# Fitting a minibinder to a helix of a phosphate-binding protein

A phenylalanine near the end of a helix offers a broad, greasy ring for a binder to lean on. It belongs to our target, a phosphate ABC transporter substrate-binding protein from Burkholderiales. The structures and binding outcomes described here all come from computation, and none has been measured.

Target sequence: MNKASTAAACALALAMLAVSPARAEIGIIVSAKSTLAPQLAQVCQAFLGKIKSPTPINLTEKNPLRDEFFAKACKKDPVQVQAMWGKLIFTGTGTPPTEVDSVAAMKKAIAADPNAVGYIDKKDADATVKVIATAN

Starting minibinder, 73 residues: SEEDDERKRRVGRELVKKDPEARAVYLQARRTFLQDDDDDEDEGESEEERESRKDLEAYYYLFYYLRKKKQQQ

That phenylalanine is target F90, and the site runs back along its helix to V79. Binder helix 3 lies along this stretch, helix 2 and the following loop meet the V79 end, and helix 1 reaches F90. Each mutant is built on, and compared with, the baseline, meaning the best design so far.

## Helix 3 at the middle of the site

Q: Is the predicted effect of Y61L on affinity positive, negative, or null?

A: Negative. Binder Y61 rests against target V79, Q82 and A83. With leucine, the binder cannot be placed reliably, so there are no new contacts to compare. A shorter, branched side chain may simply cover this surface less well than a ring. The baseline keeps Y61.

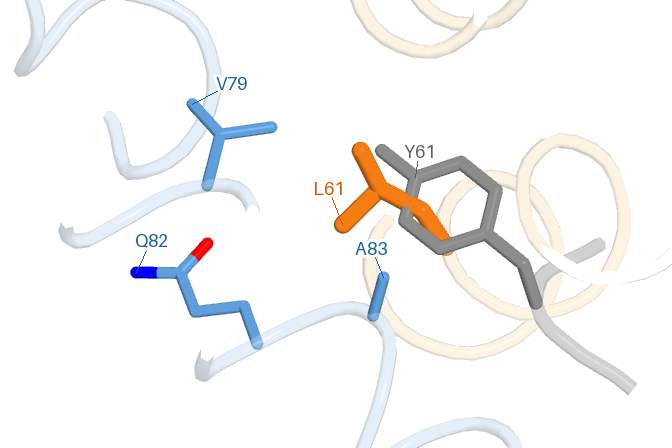
Y61L beside target V79, Q82 and A83, with the old side chain in gray, the new one in orange and target residues in blue. Each close-up shows one of several predicted models, with close polar atoms joined by dashes; only those that persist from model to model count as bonds in the text.

Q: Is Y61F predicted to make this a weaker binder?

A: Yes, weaker. Phenylalanine retains the ring that meets target V79, Q82 and A83, yet the binder's placement is again uncertain. This suggests that the tyrosine hydroxyl matters, although the starting contacts do not show why. Y61 stays.

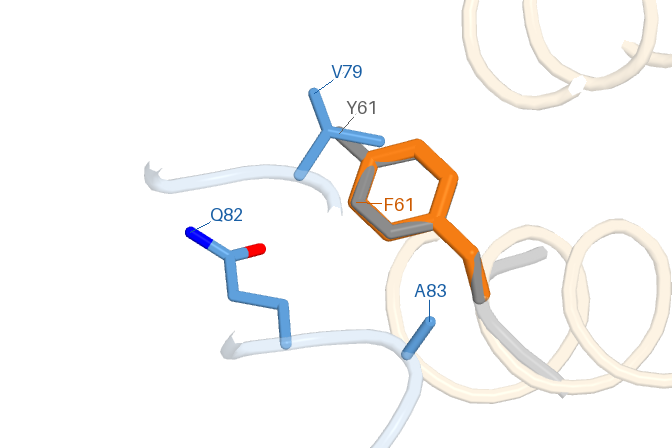
Y61F with target V79, Q82 and A83.

## Helix 2 and its loop

Q: Does T32R help or hurt predicted binding?

A: It helps greatly. Threonine on binder helix 2 touches only target V79. Arginine keeps that contact, forms a salt bridge with target D77, and both leans on and hydrogen-bonds to Q80. Its length and positive charge appear to suit this polar, acidic corner. Elsewhere, binder R67 gains contact with target F90, while binder D40 loses its salt bridge to target K50. T32R enters the baseline.

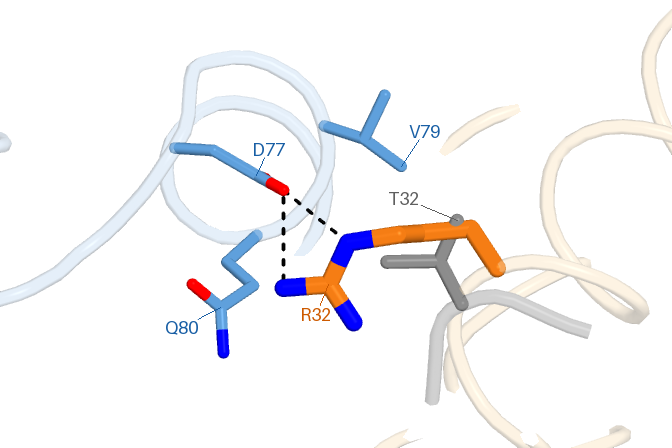
T32R with target D77, V79 and Q80.

Q: Would R32I hurt the binder's modelled grip on the target?

A: Yes, it would weaken it sharply. Isoleucine, like the original threonine, reaches only target V79, giving up D77 and Q80. In this baseline, a nonpolar contact alone seems a poor substitute for arginine's polar links, and R32 is retained.

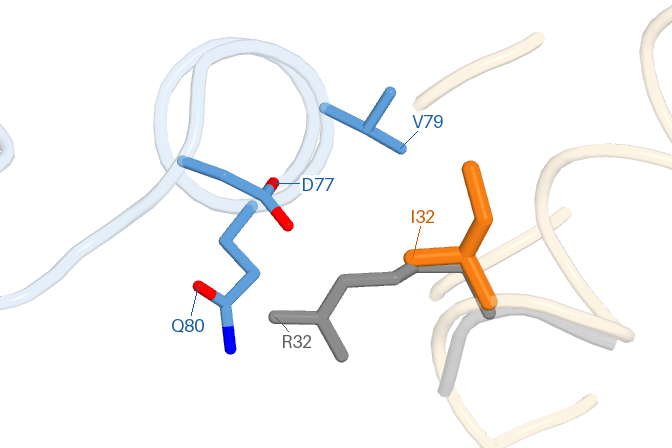
R32I with target D77, V79 and Q80.

Q: Is the computed effect of D36N on affinity positive, negative, or null?

A: Essentially null. D36, in the binder loop, only grazes target Q80 in this baseline, and asparagine finds no lasting partner, so there is probably little to lose. A salt bridge appears between binder K68 and target E61 without evident benefit. The baseline is unchanged.

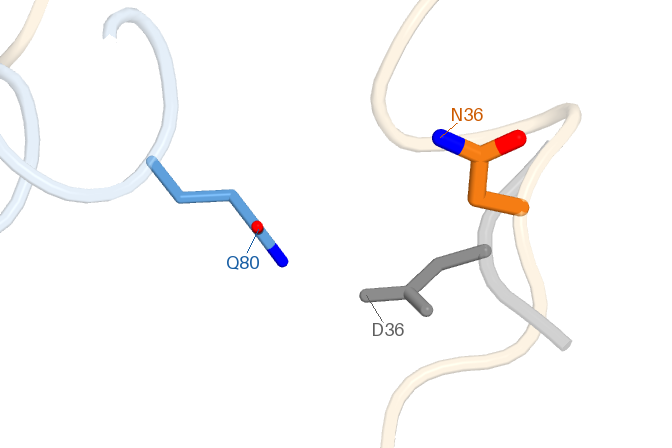
D36N with target Q80.

## The two ends of the target helix

Q: Is R67F expected to make this a weaker binder?

A: No, predicted binding is about the same. R67 on binder helix 3 lies against target I89 and F90, whereas phenylalanine meets only I89. Binder Y60 also loses target T91, and binder Y64 loses target G86. A greasier side chain may offset the reduced coverage, but the mutation is not adopted.

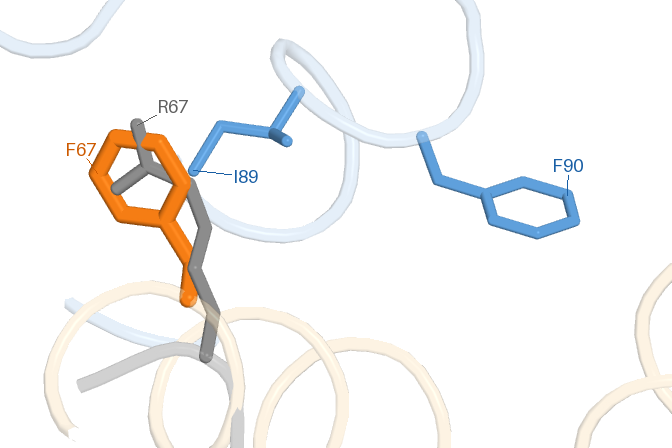
R67F with target I89 and F90.

Q: Does F33L help or hurt computed affinity?

A: It helps. F33 on binder helix 2 contacts target V79, Q80 and A83, and leucine keeps the first two. Binder D36 gains a hydrogen bond to Q80, while binder R32 stops resting against that residue. The smaller side chain may let its neighbours settle more comfortably, a reminder that touching more residues need not mean a better fit. F33L joins the baseline.

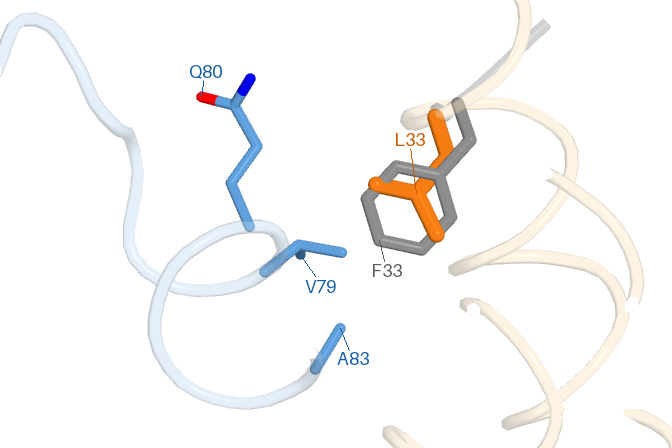
F33L with target V79, Q80 and A83.

Q: Would D36L/R67L hurt the binder's predicted grip?

A: No, it would improve it. In the binder loop, L36 trades a hydrogen bond to target Q80 for packing against D77 and Q80. On helix 3, L67 covers target I89 and F90, as arginine does. Binder R32 now also nestles against D77, binder D37 makes a backbone hydrogen bond with Q80, and binder D39 pairs with target K50.

Removing a negative charge near target D77 is a plausible benefit, as is putting leucine on a hydrophobic patch. Neither mutation is tested alone, so the credit cannot be divided. Both enter the baseline.

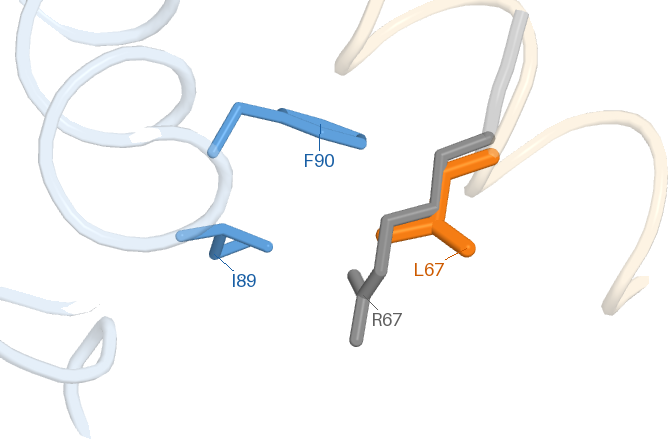
R67L with target I89 and F90.

Q: Is the modelled effect of L33V on affinity positive, negative, or null?

A: About null. Leucine sits against target V79 and Q80, while valine merely brushes V79. Binder Y60 picks up target A83, and a backbone hydrogen bond between binder Y61 and target Q82 disappears. Position 33 apparently needs little bulk. The baseline keeps leucine.

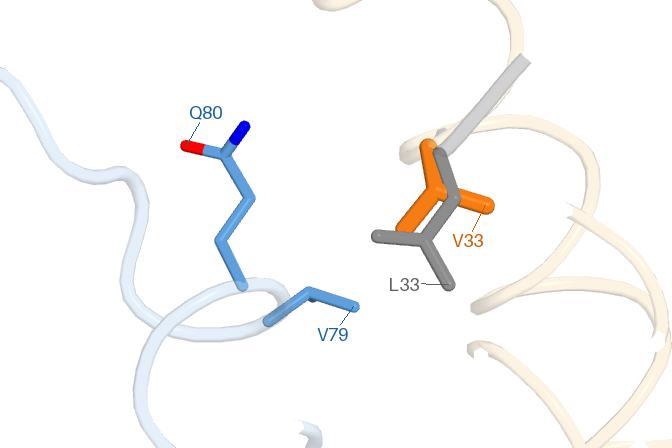
L33V with target V79 and Q80.

## The face from target Q82 to T91

Q: Is K8F/Y60G predicted to make this a weaker binder?

A: Yes, weaker. Y60 on binder helix 3 spreads over target G86, K87, F90 and T91, whereas glycine hardly reaches the surface. On helix 1, F8 contacts K87 and F90 but lacks lysine's hydrogen bond to the F90 backbone. Binder D5 gains a salt bridge to K87 and binder V11 meets F90. However, binder D39 loses its bridges to target K50 and K76, and binder R32 no longer packs against target D77.

The missing ring, glycine's tendency to loosen helices and the lost hydrogen bond could each contribute. Neither mutation is kept.

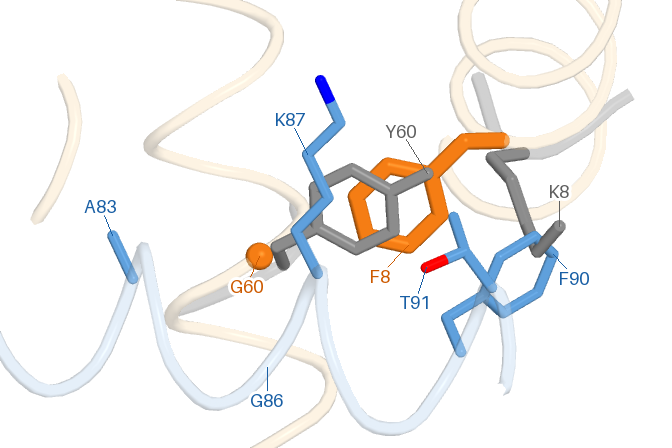
K8F/Y60G with target A83, G86, K87, F90 and T91.

Q: Does L67Q help or hurt expected binding?

A: Neither. Glutamine rests on target I89 and F90 just as leucine does, although binder Y61 loses its backbone hydrogen bond with target Q82. Together with R67F, this suggests that position 67 accepts quite varied chemistry. L67 stays.

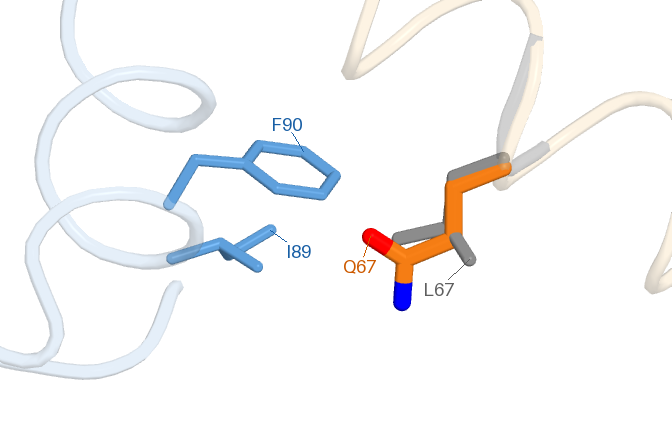
L67Q with target I89 and F90.

Q: Would Y65N hurt the binder's modelled grip?

A: No, binding is predicted to hold steady. Y65 on binder helix 3 skims target Q82, and asparagine makes a hydrogen bond to it. Meanwhile, the backbone bond between binder Y61 and Q82 goes, so one polar link may just replace another. The baseline keeps Y65.

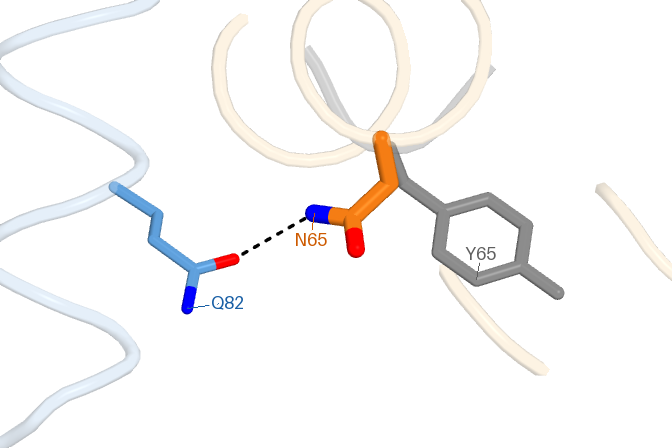
Y65N with target Q82.

Q: Is the predicted effect of E57L on affinity positive, negative, or null?

A: Close to null. E57 on binder helix 3 scarcely meets target A83, while leucine settles against it. The backbone hydrogen bond between binder Y61 and target Q82 is again lost. An alanine offers little surface to bury, which may limit the reward, and E57 remains.

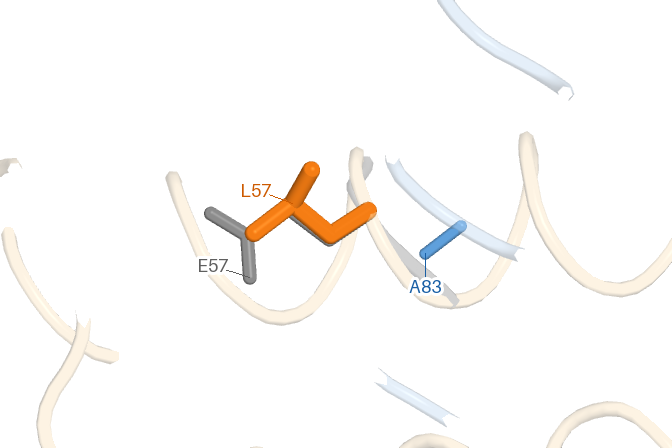
E57L with target A83.

## Around target V79

Q: Is A29L computed to make this a weaker binder?

A: Yes, much weaker. A29 on binder helix 2 lies just within reach of target V79, and leucine makes fuller contact. But binder R32 loses its packing against target D77, and binder Y61 its backbone hydrogen bond with target Q82. Other mutants tolerate each loss, so the contacts alone do not explain so large a drop. The extra bulk may wedge apart closely fitting helices. A29 stays.

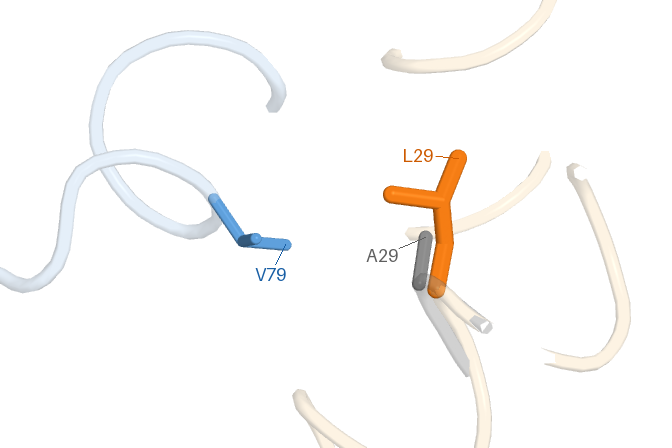
A29L with target V79.

Q: Does L36N/Y61A help or hurt predicted binding?

A: It hurts. In the binder loop, N36 hydrogen-bonds to target D77 in place of leucine's packing against D77 and Q80. On helix 3, A61 still touches target Q82 and A83, but loses V79 and the backbone bond with Q82. Binder Y60 gains A83, while binder R32 stops packing against D77 and binder D39 loses its bridge to target K50. The result agrees with the earlier Y61 mutants, though L36N may share the blame. Both mutations are dropped.

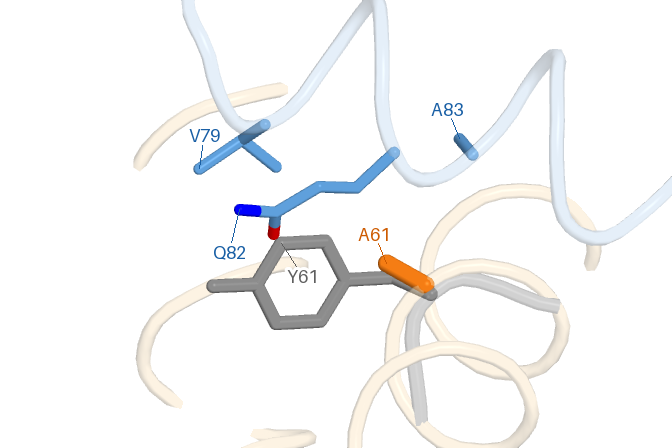
Y61A with target V79, Q82 and A83.

Q: Would Y61T/F63A hurt the binder's computed grip?

A: Yes, it would weaken it. Binder helix 3 gives up two rings: T61 only grazes target V79, Q82 and A83, and A63 makes faint contact with G86 and F90 where phenylalanine presses on F90. Binder K8 loses its hydrogen bond to the F90 backbone, and binder D39 its bridge to target K50. Binder Y60 exchanges target T91 for A83, and binder Y64 gains a hydrogen bond to target R66. Lost aromatic coverage is the likely cost, though each mutation's share is unknown. The baseline stands.

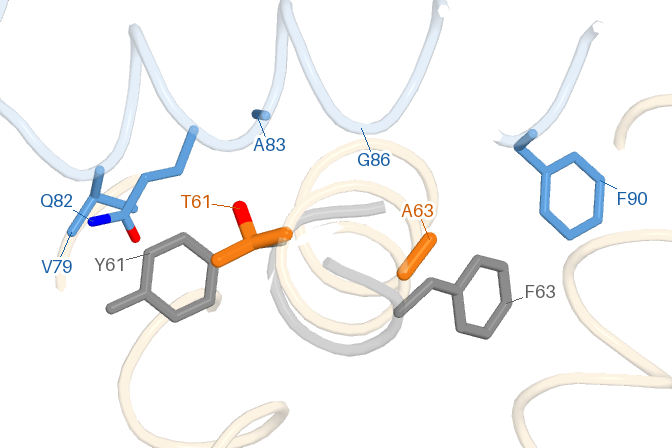
Y61T/F63A with target V79, Q82, A83, G86 and F90.

Q: On the present baseline, is the predicted effect of R32I on affinity positive, negative, or null?

A: Roughly null. Isoleucine keeps target V79 but loses both the packing and the salt bridge with D77. The same mutation is very costly before F33L and D36L/R67L are in place. One reading is that binder L36, now covering target D77 and Q80, makes the arginine less necessary. R32 stays in the baseline.

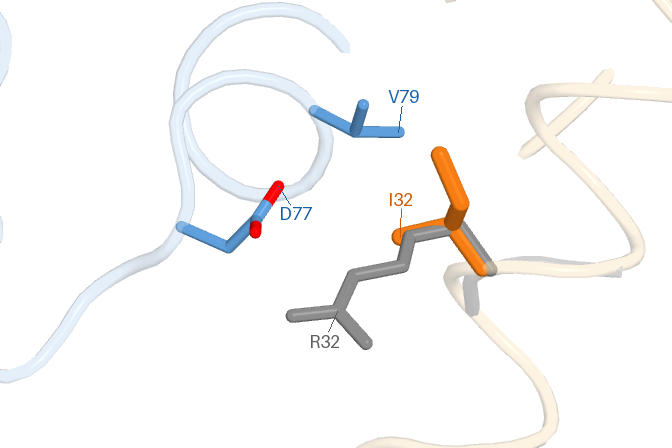
R32I with target D77 and V79.

## The whole interface

The best design overall is T32R/F33L/D36L/R67L. It is predicted to bind far better than the start, and its interface is modelled with confidence.

Final sequence: SEEDDERKRRVGRELVKKDPEARAVYLQARRRLLQLDDDDEDEGESEEERESRKDLEAYYYLFYYLLKKKQQQ

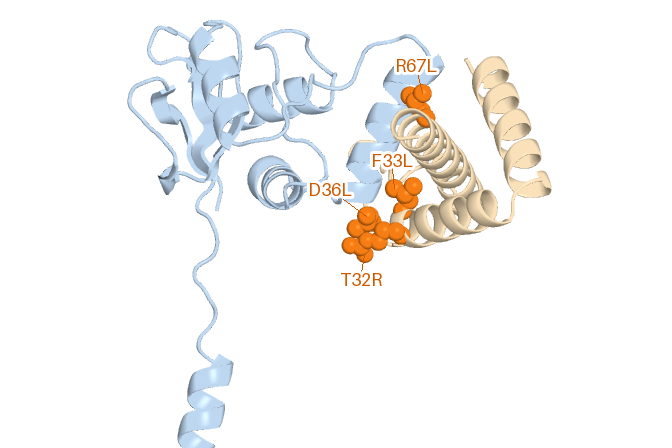
The final complex, with the target in pale blue, the binder in pale orange and side chains that differ from the start as orange spheres.

The predictions favor an aromatic face on binder helix 3. The clearest case is tyrosine at 61, over target V79, Q82 and A83, where even phenylalanine falls short. Binder Y60 and F63 cover target F90, and binder K8 hydrogen-bonds to its backbone, although these three are tested only in paired mutations. Binder Y64 spans target Q82, W85, G86 and I89 and is never varied.

Near target D77, V79 and Q80, the predictions favor a small residue at binder position 29, a modest aliphatic one at 33, and leucine at 36, whose gain is seen only alongside leucine at 67. Arginine suits position 32, especially before the leucines are present. Positions 57, 65 and 67 tolerate the alternatives tried. The changes to avoid are adding bulk at 29 and stripping away the rings that lie along the target helix.